# Mutations on a Minibinder for a DUF3081 Protein, One Mutant at a Time

The target is a DUF3081 domain-containing protein from Gammaproteobacteria.

Target sequence: MALHKYLSIFNRVIEHGERRNDKYHSHGLTAWHDFEGYTCFIGYRELTMTIYFHNKYTYDTPDRQTLTEFETLIDQLTNDKAFHG

Starting binder sequence: SPEDMAEIEAILEELAEIMEELKKEPGEPELSKQIDKLSELIKNIKEIIARQDEDEEEALNLAYYALVYAKFLRRKARELREELRRKKKGGQ

Predicted complex (target, then binder):
């Protein structure tokens, strides 16, 4: 899945999500920055996706099913007009 | 996309206005460096777009990252400005 889709969803969660403890929550996703703002984090259940500058990213040690659910949710939200407003 | 780049440029204008107010405040030098990094990223994106080769997805990914970072900097700048205004109002 193209990285800009994750970044677009990240931005929507930050802008429209519920803020709790400096993290933003929406549609089962959590989004936050590191202190300096260069690193973007997207959480889904036990999975954390880390997005670095220059199109680099990693997942933590994900369960395969959880990763599949995460990617499905990102794809669904990318195409959801109500989510994008 | 052209709309995303226009939004980033608008954020840069707002940042410039806030930075004028934050002159000589703690945190201003770090924020100034971060804004410079955003400006350099925007320049790189424009160069990639101008090449008009098969790097369209790369430019799109970088534009989305730049927008995310620009919005983070705007939030940080607005928080610093509000903190400064509260200090002048309540502490002086």
């Amino acid at each position: 899945m193209a990285l800009h889709k994750y970044l677009s969803i990240f931005n929507r969660v930050i802008e429209h999500g519920e803020r709790r403890n400096d993290k933003y929550h929406s549609h089962g996703l959590t989004a936050w920055h590191d202190f300096e703002g260069y690193t973007c984090f997207i959480g889904y259940r036990e999975l954390t996706m880390t997005i670095y500058f220059h199109n680099k990213y990693t997942y933590d040690t994900p369960d395969r099913q959880t990763l599949t659910e995460f990617e499905t949710l990102i794809d669904q939200l990318t195409n959801d007009k109500a989510f994008h407003g | 996309s052209p709309e995303d780049m226009a939004e980033i440029e608008a954020i840069l204008e707002e940042l410039a206005e806030i930075m004028e107010e934050l002159k000589k405040e703690p945190g201003e030098p770090e924020l100034s460096k971060q804004i410079d990094k955003l400006s350099e990223l925007i320049k790189n994106i424009k160069e990639i777009i101008a090449r008009q080769d098969e790097d369209e997805e790369e430019a799109l990914n970088l534009a989305y990252y730049a927008l995310v970072y620009a919005k983070f900097l705007r939030r940080k700048a607005r928080e610093l400005r509000e903190e400064l205004r509260r200090k002048k109002k309540g502490g002086q």

In this document, structures and binding effects alike are inferred by computation; none of them was observed in an experiment.

## 1. K37E and E58L

The first mutant combined K37E on the binder's helix 2 with E58L on its helix 3, and was predicted to be beneficial. In the starting design, which served as the first template, K37 packed on the target's Y38, while E58 made only slight contact with the target's N55. The new E37 kept the packing and added a hydrogen bond to Y38. L58 packed on N55, and the neighboring binder residue N61 gained a hydrogen bond to N55. These added contacts probably helped, but the two mutations came together and cannot be ranked. Both entered the template.

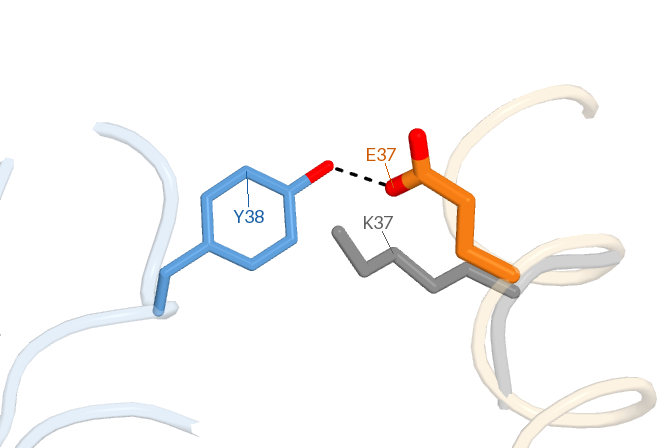
Close-up of K37E beside the target's Y38, with the old side chain in gray, the new one in orange and the target in blue. Here and below, any dashes link polar atoms that lie close in one sampled model; a bond that most other predictions lack is treated as absent in the text.

## 2. L60D, N61Y, K71F and R75Y

This mutant changed four helix 3 positions, L60D, N61Y, K71F and R75Y, and was predicted to be strongly deleterious. In the template, L60 packed on the target's H4, and N61 packed on L3 and H4 while hydrogen bonding to the backbone of H4 and to N55. K71 formed a salt bridge with the target's E15, and R75 a hydrogen bond to H33. The model could not place the mutant reliably, so its new contacts are unknown. One likely factor is K71F, since phenylalanine has no charge with which to pair with E15. The template stayed as it was.

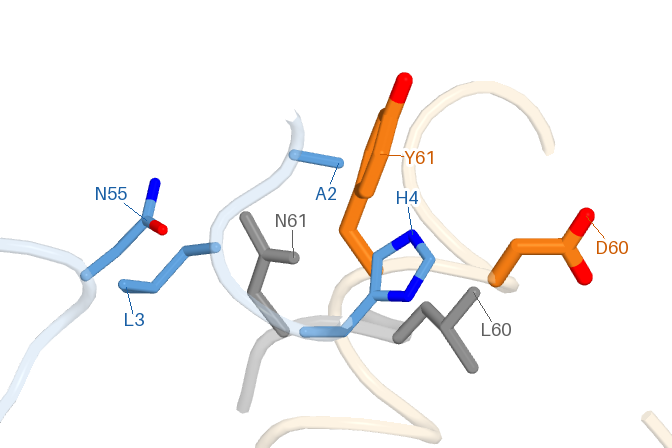
Close-up of N61Y and L60D, laid onto the earlier design's pose, near the target's A2, L3, H4 and N55.

## 3. E25G, E37L, L41V and Y69L

E25G in a loop, E37L and L41V on helix 2, and Y69L on helix 3 were together predicted to destabilize the complex by a large margin. E25 had no lasting target contact, and neither did G25. L37 lost the hydrogen bond and packing that E37 had given to the target's Y38, and just grazed E36. V41 packed on Y38 where L41 had packed on F53, while L69 still packed on G37 and Y38, as Y69 had. The binder's Q34 also lost its hydrogen bond to the backbone of E36. Leucine cannot hydrogen bond through its side chain, so E37L may account for part of the loss. None of the four was kept.

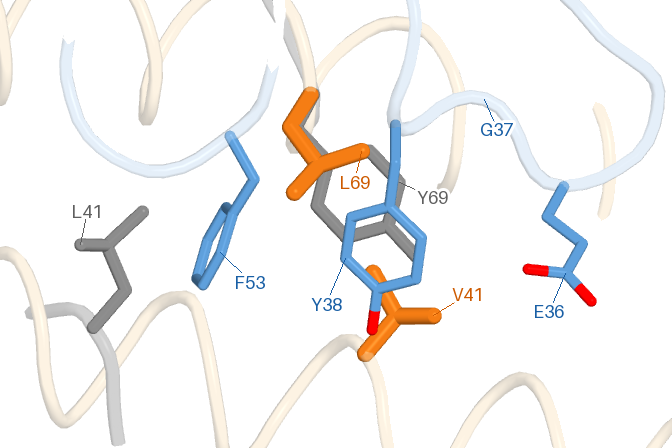
Close-up of Y69L and L41V near the target's E36, G37, Y38 and F53.

## 4. Y64W and F72Y

Here two aromatic residues of helix 3 were exchanged for other aromatics, Y64W and F72Y, and the pair was predicted to be strongly damaging. Y64 had packed on the target's H4, L7 and S8, and F72 on H33, E36 and G37. The model settled on no dependable arrangement for this mutant. Both mutations are conservative, and nothing in the template's contacts explains so large a drop. The template was unchanged.

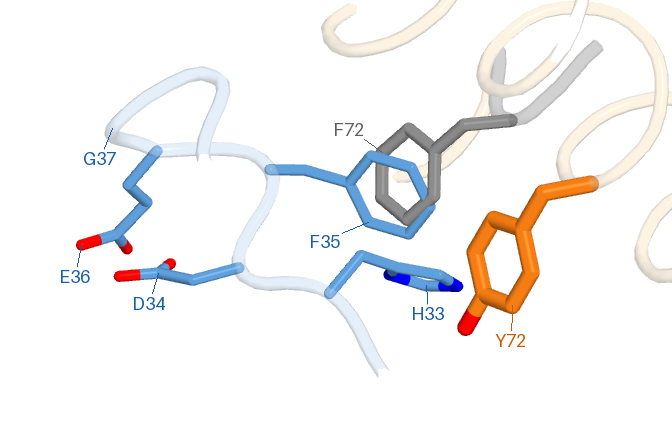
Close-up of F72Y near the target's H33, D34, F35, E36 and G37.

## 5. E37D, L60E, V68Y and F72Y

The mutant with E37D on helix 2 and L60E, V68Y and F72Y on helix 3 was predicted to be strongly deleterious, although many contacts survived. D37 still packed on and hydrogen bonded to the target's Y38, E60 still packed on H4, and Y72 matched the packing of F72. V68 had packed on L7, F10 and N11; Y68 kept only F10 of these, reaching H33, G37 and C40 and hydrogen bonding to the backbone of G37. Nearby, K71 lost its packing on N11 and R75 its hydrogen bond to H33. Tyrosine is much larger than valine, so V68Y may have disturbed these neighbors. The template did not change.

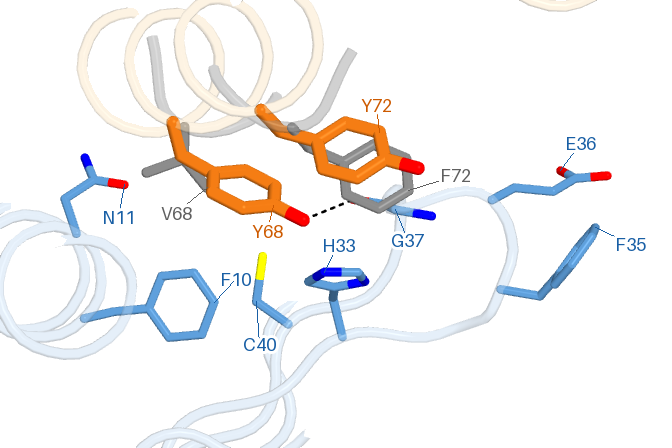
Close-up of V68Y and F72Y near the target's F10, N11, H33, F35, E36, G37 and C40.

## 6. L58T, L60H, Y65V and F72Y

Four helix 3 mutations, L58T, L60H, Y65V and F72Y, were jointly predicted to be highly damaging. In the template, L58 packed on the target's N55 and L60 on H4. Y65 packed on L7 and F53 and hydrogen bonded to the backbone of Y38. No trustworthy pose emerged for the mutant. Valine has neither the ring nor the hydroxyl of tyrosine, so Y65V plausibly contributed, though the others cannot be excluded. All four were dropped.

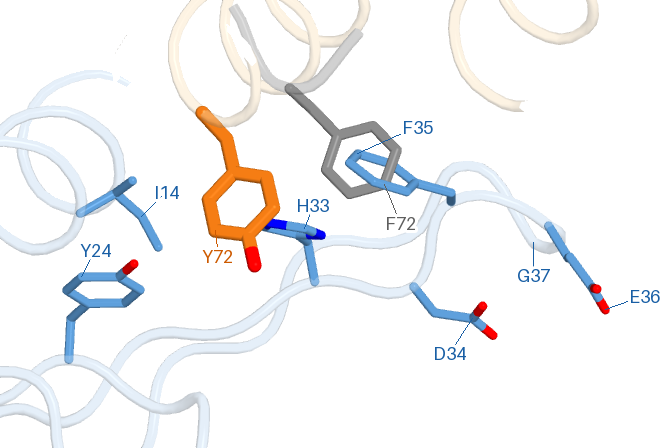
Close-up of F72Y near the target's I14, Y24, H33, D34, F35, E36 and G37.

## 7. Y64T, Y65H, Y69V and F72T

Replacing four aromatics of helix 3, by Y64T, Y65H, Y69V and F72T, was predicted to destabilize the complex severely. T64 kept packing on the target's H4 and L7 but lost S8, and T72 kept H33 and E36 but lost G37. V69 still packed on G37 and Y38. H65 actually touched more of the target than Y65 had, adding C40, I51 and Y52 and a hydrogen bond to the backbone of G37. On helix 2, E37 lost both its contacts with Y38. The lost aromatic surface probably outweighed the gains at H65. The template carried on without these mutations.

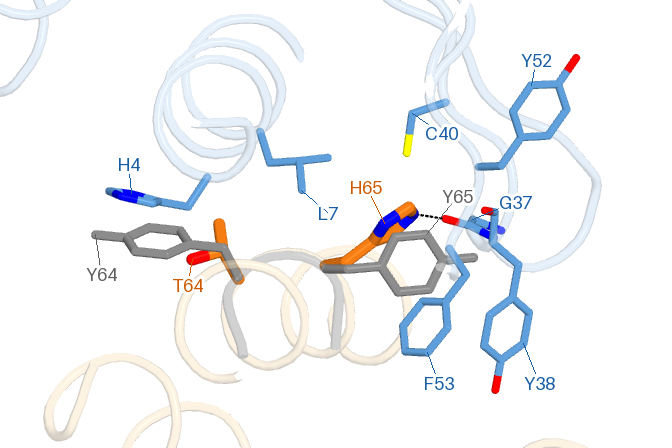
Close-up of Y65H and Y64T near the target's H4, L7, G37, Y38, C40, Y52 and F53.

## 8. E37L and Y69D

E37L on helix 2 and Y69D on helix 3 made a mutant predicted to be strongly deleterious. In the template both positions met the target's Y38: E37 by packing and a hydrogen bond, Y69 by packing that also covered G37. The mutant's binding mode was too uncertain to read. Y69D swaps a broad ring for a small negative charge, which likely suits this packed spot poorly. Neither mutation was retained.

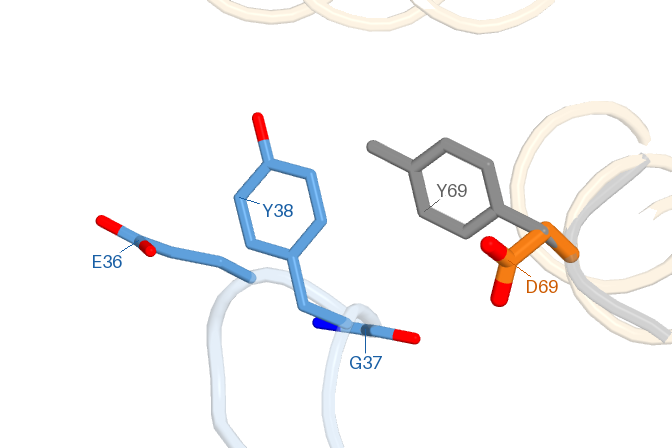
Close-up of Y69D, laid onto the earlier design's pose, near the target's E36, G37 and Y38.

## 9. Q34T and Y64N

The pair Q34T, on helix 2, and Y64N, on helix 3, was predicted to be heavily damaging. Q34 had hydrogen bonded to the backbone of the target's E36, and Y64 had packed on H4, L7 and S8. Again the model offered no reliable placement. Asparagine is small and polar, so Y64N probably gave up much of the packing on L7. The template remained in place.

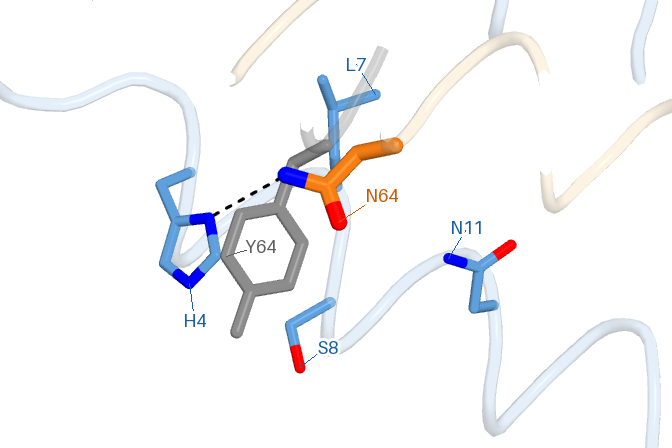
Close-up of Y64N near the target's H4, L7, S8 and N11.

## 10. N61G, V68K, Y69F and F72Y

N61G, V68K, Y69F and F72Y, all on helix 3, were together predicted to be strongly deleterious. The template's N61 held the target's L3, H4 and N55, V68 packed on L7, F10 and N11, Y69 on G37 and Y38, and F72 on H33, E36 and G37. How the mutant would sit on the target was left unresolved. A likely problem is V68K, which puts a positive charge where a hydrophobic side chain had met L7 and F10. The template was not altered.

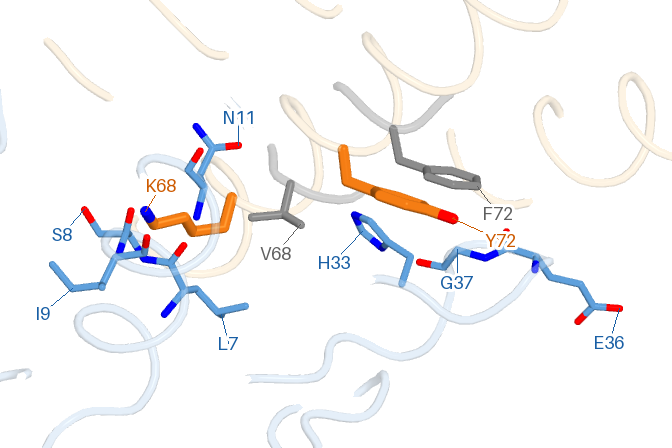
Close-up of F72Y and V68K, laid onto the earlier design's pose, near the target's L7, S8, I9, N11, H33, E36 and G37.

## 11. Q34E, E37D, N61S and Y65D

With Q34E and E37D on helix 2 and N61S and Y65D on helix 3, the mutant was predicted to destabilize the complex greatly. Y65 had packed on the target's L7 and F53 and hydrogen bonded to the backbone of Y38, while Q34 had bonded to the backbone of E36. The prediction gave no usable contacts for the replacements. Aspartate is charged and lacks a ring, so Y65D may well have cost packing on L7 and F53. All four mutations were set aside.

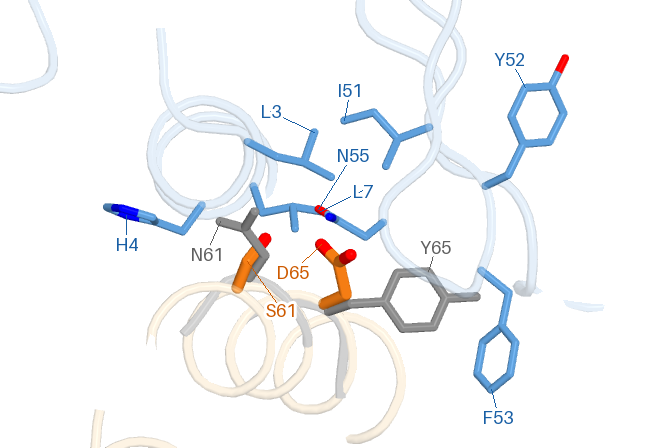
Close-up of Y65D and N61S, laid onto the earlier design's pose, near the target's L3, H4, L7, I51, Y52, F53 and N55.

## 12. Q34M, L58E, F72Y and L80A

Q34M on helix 2, with L58E, F72Y and L80A on helix 3, was predicted to be strongly damaging. L58E restored the starting design's glutamate, giving up a leucine that packed on the target's N55. Q34 had hydrogen bonded to the backbone of E36, F72 had packed on H33, E36 and G37, and L80 had no lasting target contact. The mutant could not be positioned with any certainty, and the known contacts do not single out a cause. The template stood.

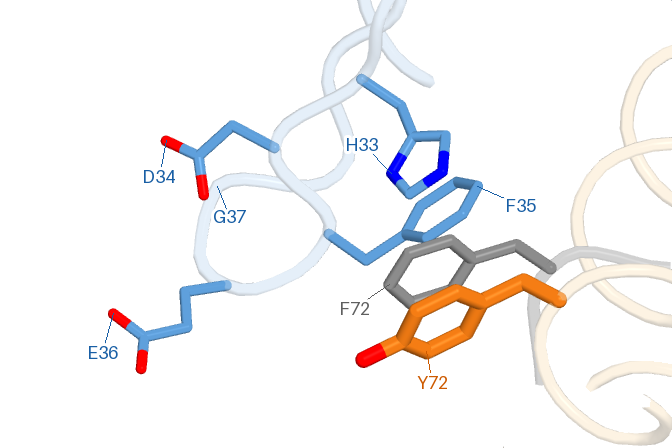
Close-up of F72Y near the target's H33, D34, F35, E36 and G37.

## 13. E37K, N44E, E56I and L84R

E37K and N44E on helix 2, with E56I and L84R on helix 3, were together predicted to be advantageous. E37K returned position 37 to its original lysine, which lost the hydrogen bond to the target's Y38 but packed on both Y38 and F53. N44 had made no steady contact; E44 packed on and hydrogen bonded to H54. Positions 56 and 84 stayed clear of the target before and after. The new contact with H54 is a plausible source of the gain, though no mutation was tested alone. All four joined the template.

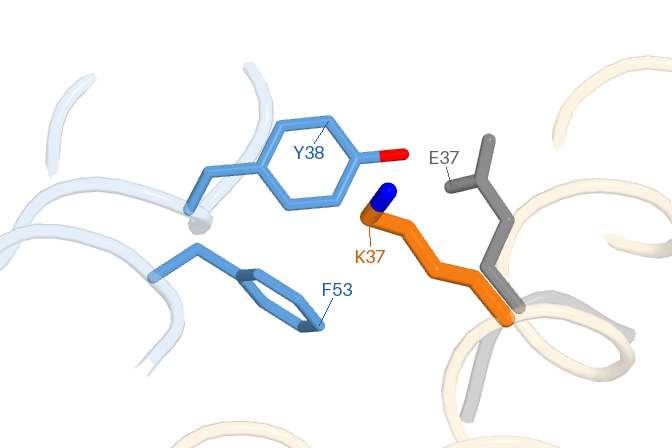
Close-up of E37K near the target's Y38 and F53.

## 14. L58V, L60K, Y65I and R75K

The helix 3 mutations L58V, L60K, Y65I and R75K were jointly predicted to be strongly deleterious. V58 hardly met the target's N55, whereas K60 still packed on H4. I65 packed on L7, F53 and N55 but lost the hydrogen bond Y65 had made to the backbone of Y38. K75 bonded to Y24 instead of H33 and lay near the like-charged R19. On helix 2, E44 lost its contacts with H54. Isoleucine's side chain cannot hydrogen bond, so Y65I probably carried a cost. The template kept its earlier residues.

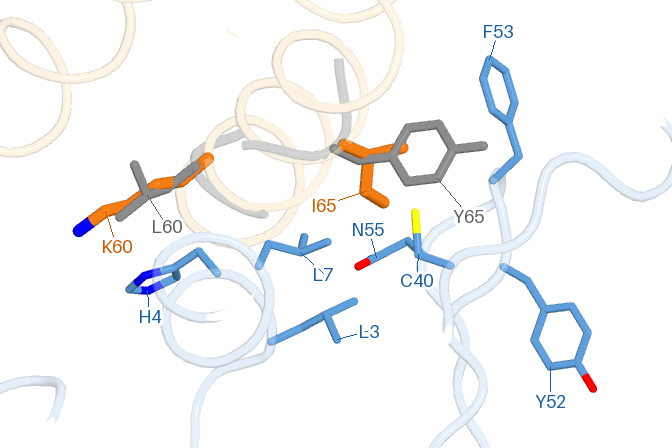
Close-up of Y65I and L60K near the target's L3, H4, L7, C40, Y52, F53 and N55.

## 15. L41V, Y64F, K71Y and R75I

L41V on helix 2 and Y64F, K71Y and R75I on helix 3 formed a mutant predicted to be highly damaging. L41 had packed on the target's F53, Y64 on H4, L7 and S8, K71 had paired with E15, and R75 had hydrogen bonded to H33. No credible pose was available for comparison. K71Y and R75I both remove a positive charge, and the first would end the salt bridge with E15, a likely part of the loss. The template was left alone.

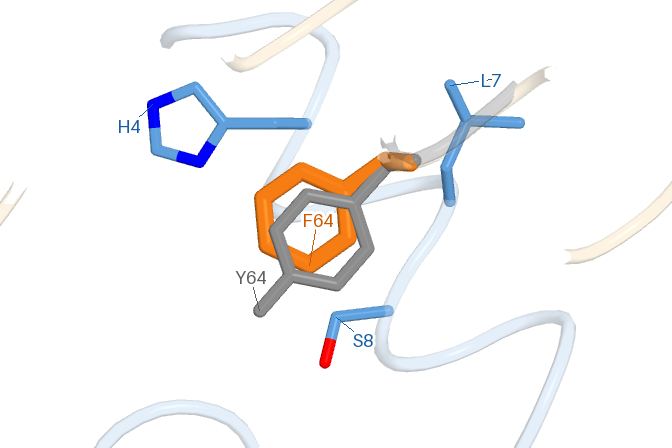
Close-up of Y64F, laid onto the earlier design's pose, near the target's H4, L7 and S8.

## 16. E28A, Y64W, Y69L and F72Y

E28A on helix 2, with Y64W, Y69L and F72Y on helix 3, was predicted to stabilize the complex. W64 kept the target's H4, L7 and S8 and added N11. L69 held the same packing on G37 and Y38 as Y69, and Y72 kept that of F72 while hydrogen bonding to the backbone of F35. Position 28 had no steady contact either way. The larger tryptophan and the new hydroxyl at 72 may have helped, but Y64W and F72Y had fared badly as a pair in an earlier template, so their value seems to depend on context. All four were carried forward.

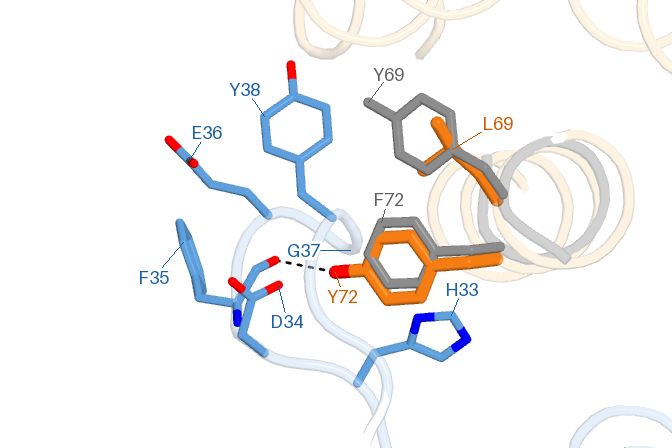
Close-up of F72Y and Y69L near the target's H33, D34, F35, E36, G37 and Y38.

## 17. L58F, N61D, K71R and E79D

This helix 3 mutant, L58F, N61D, K71R and E79D, was predicted to be deleterious. F58 packed on the target's H54 and N55, and its own backbone hydrogen bonded to N55. D61 kept L3 and the bond to the backbone of H4, but lost N55. R71 kept N11 without the salt bridge to E15, and D79 scarcely reached R19, with which E79 had formed a salt bridge. Aspartate is shorter than glutamate, which may explain that last loss. The template was retained.

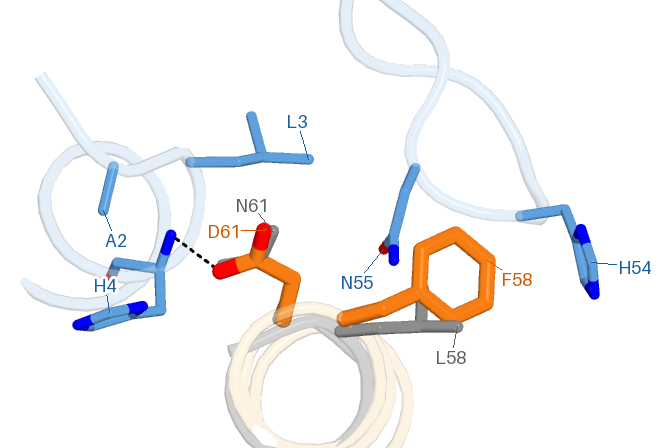
Close-up of N61D and L58F near the target's A2, L3, H4, H54 and N55.

## 18. K37S, L41T, Y65Q and E79G

K37S and L41T on helix 2, plus Y65Q and E79G on helix 3, were predicted to be damaging together. S37 packed on and hydrogen bonded to the target's Y38 but lost F53, and T41 only skimmed F53. Q65 hydrogen bonded to the backbone of Y52, H54 and N55, yet lost Y38. G79 had no steady contact, ending the salt bridge with R19. Weaker hydrophobic packing around F53 probably mattered more than the new polar contacts. Nothing was carried forward.

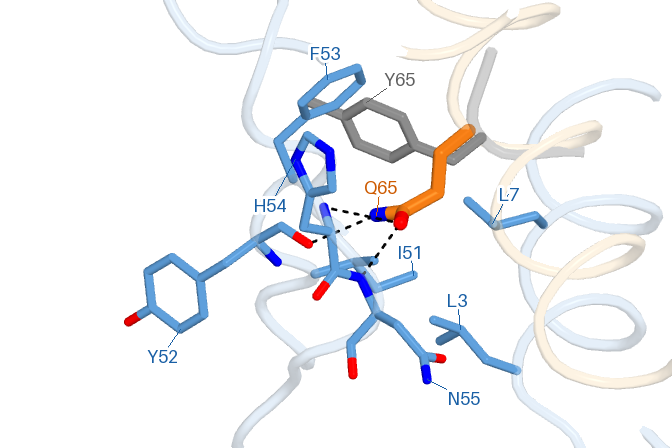
Close-up of Y65Q near the target's L3, L7, I51, Y52, F53, H54 and N55.

## 19. Q34M, R51M, W64Y and E79D

Q34M and R51M on helix 2, with W64Y and E79D on helix 3, gave a mutant predicted to destabilize the complex. M34 packed on the target's F35 as well as Y38, and position 51 had no steady contact before or after. Y64 lost the packing on N11 that W64 had provided, and D79 lost the salt bridge with R19. Elsewhere, K71 lost its hydrogen bond to N11 and Y72 its bond to the backbone of F35. The shorter aspartate probably could not hold R19. The template was unchanged.

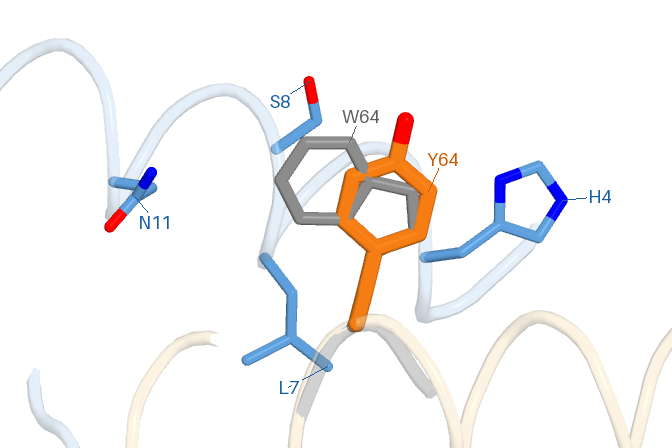
Close-up of W64Y near the target's H4, L7, S8 and N11.

## The best design and what this target wants

The best design was therefore the mutant from section 16, predicted to bind far better than the starting design.

Final binder sequence: SPEDMAEIEAILEELAEIMEELKKEPGAPELSKQIDKLSELIKEIKEIIARQDEDIELALNLAWYALVLAKYLRRKARELREERRRKKKGGQ

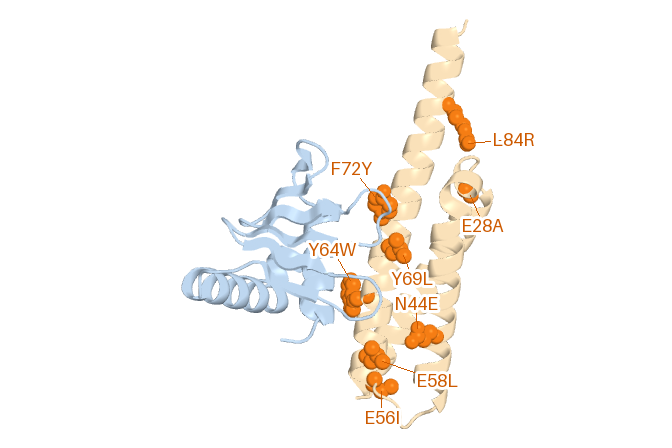
The whole final complex, with the target in pale blue, the binder in pale orange and the side chains that differ from the start as orange spheres.

Helix 3 carries most of the modelled interface, and helix 2 supports it around the target's Y38, F53 and H54. Because every mutant combined several mutations, the lessons below are what the predictions favor, not isolated effects.

At 64, a large aromatic is favored beside H4, L7 and S8, with tryptophan also reaching N11. Position 65 favors tyrosine: V, H, D, I and Q all appeared in losing mutants, even where some made new contacts. An aromatic also suits 72, although tyrosine there succeeded only once in several attempts. Leucine at 69 can replace tyrosine against G37 and Y38, but it too had mixed results.

Leucine at 60, against H4, and valine at 68, near F10, are best left hydrophobic and unchanged; leucine also looks suitable at 41 against F53 and at 58 against N55. Asparagine at 61 fits the polar and packing contacts with L3, H4 and N55.

Charge appears useful where it has a partner: lysine at 71 for E15, glutamate at 79 for R19, and glutamate at 44 for H54. Arginine at 75 keeps a hydrogen bond to H33. At 37, lysine and glutamate both appeared in improved mutants, while leucine, aspartate and serine did not.

The predictions advise against shortening E79, removing the charge at 71, or placing small or charged side chains where 64, 65 and 69 pack. They also warn that matching contacts do not guarantee a better design, and that a mutation may fare differently in a different template.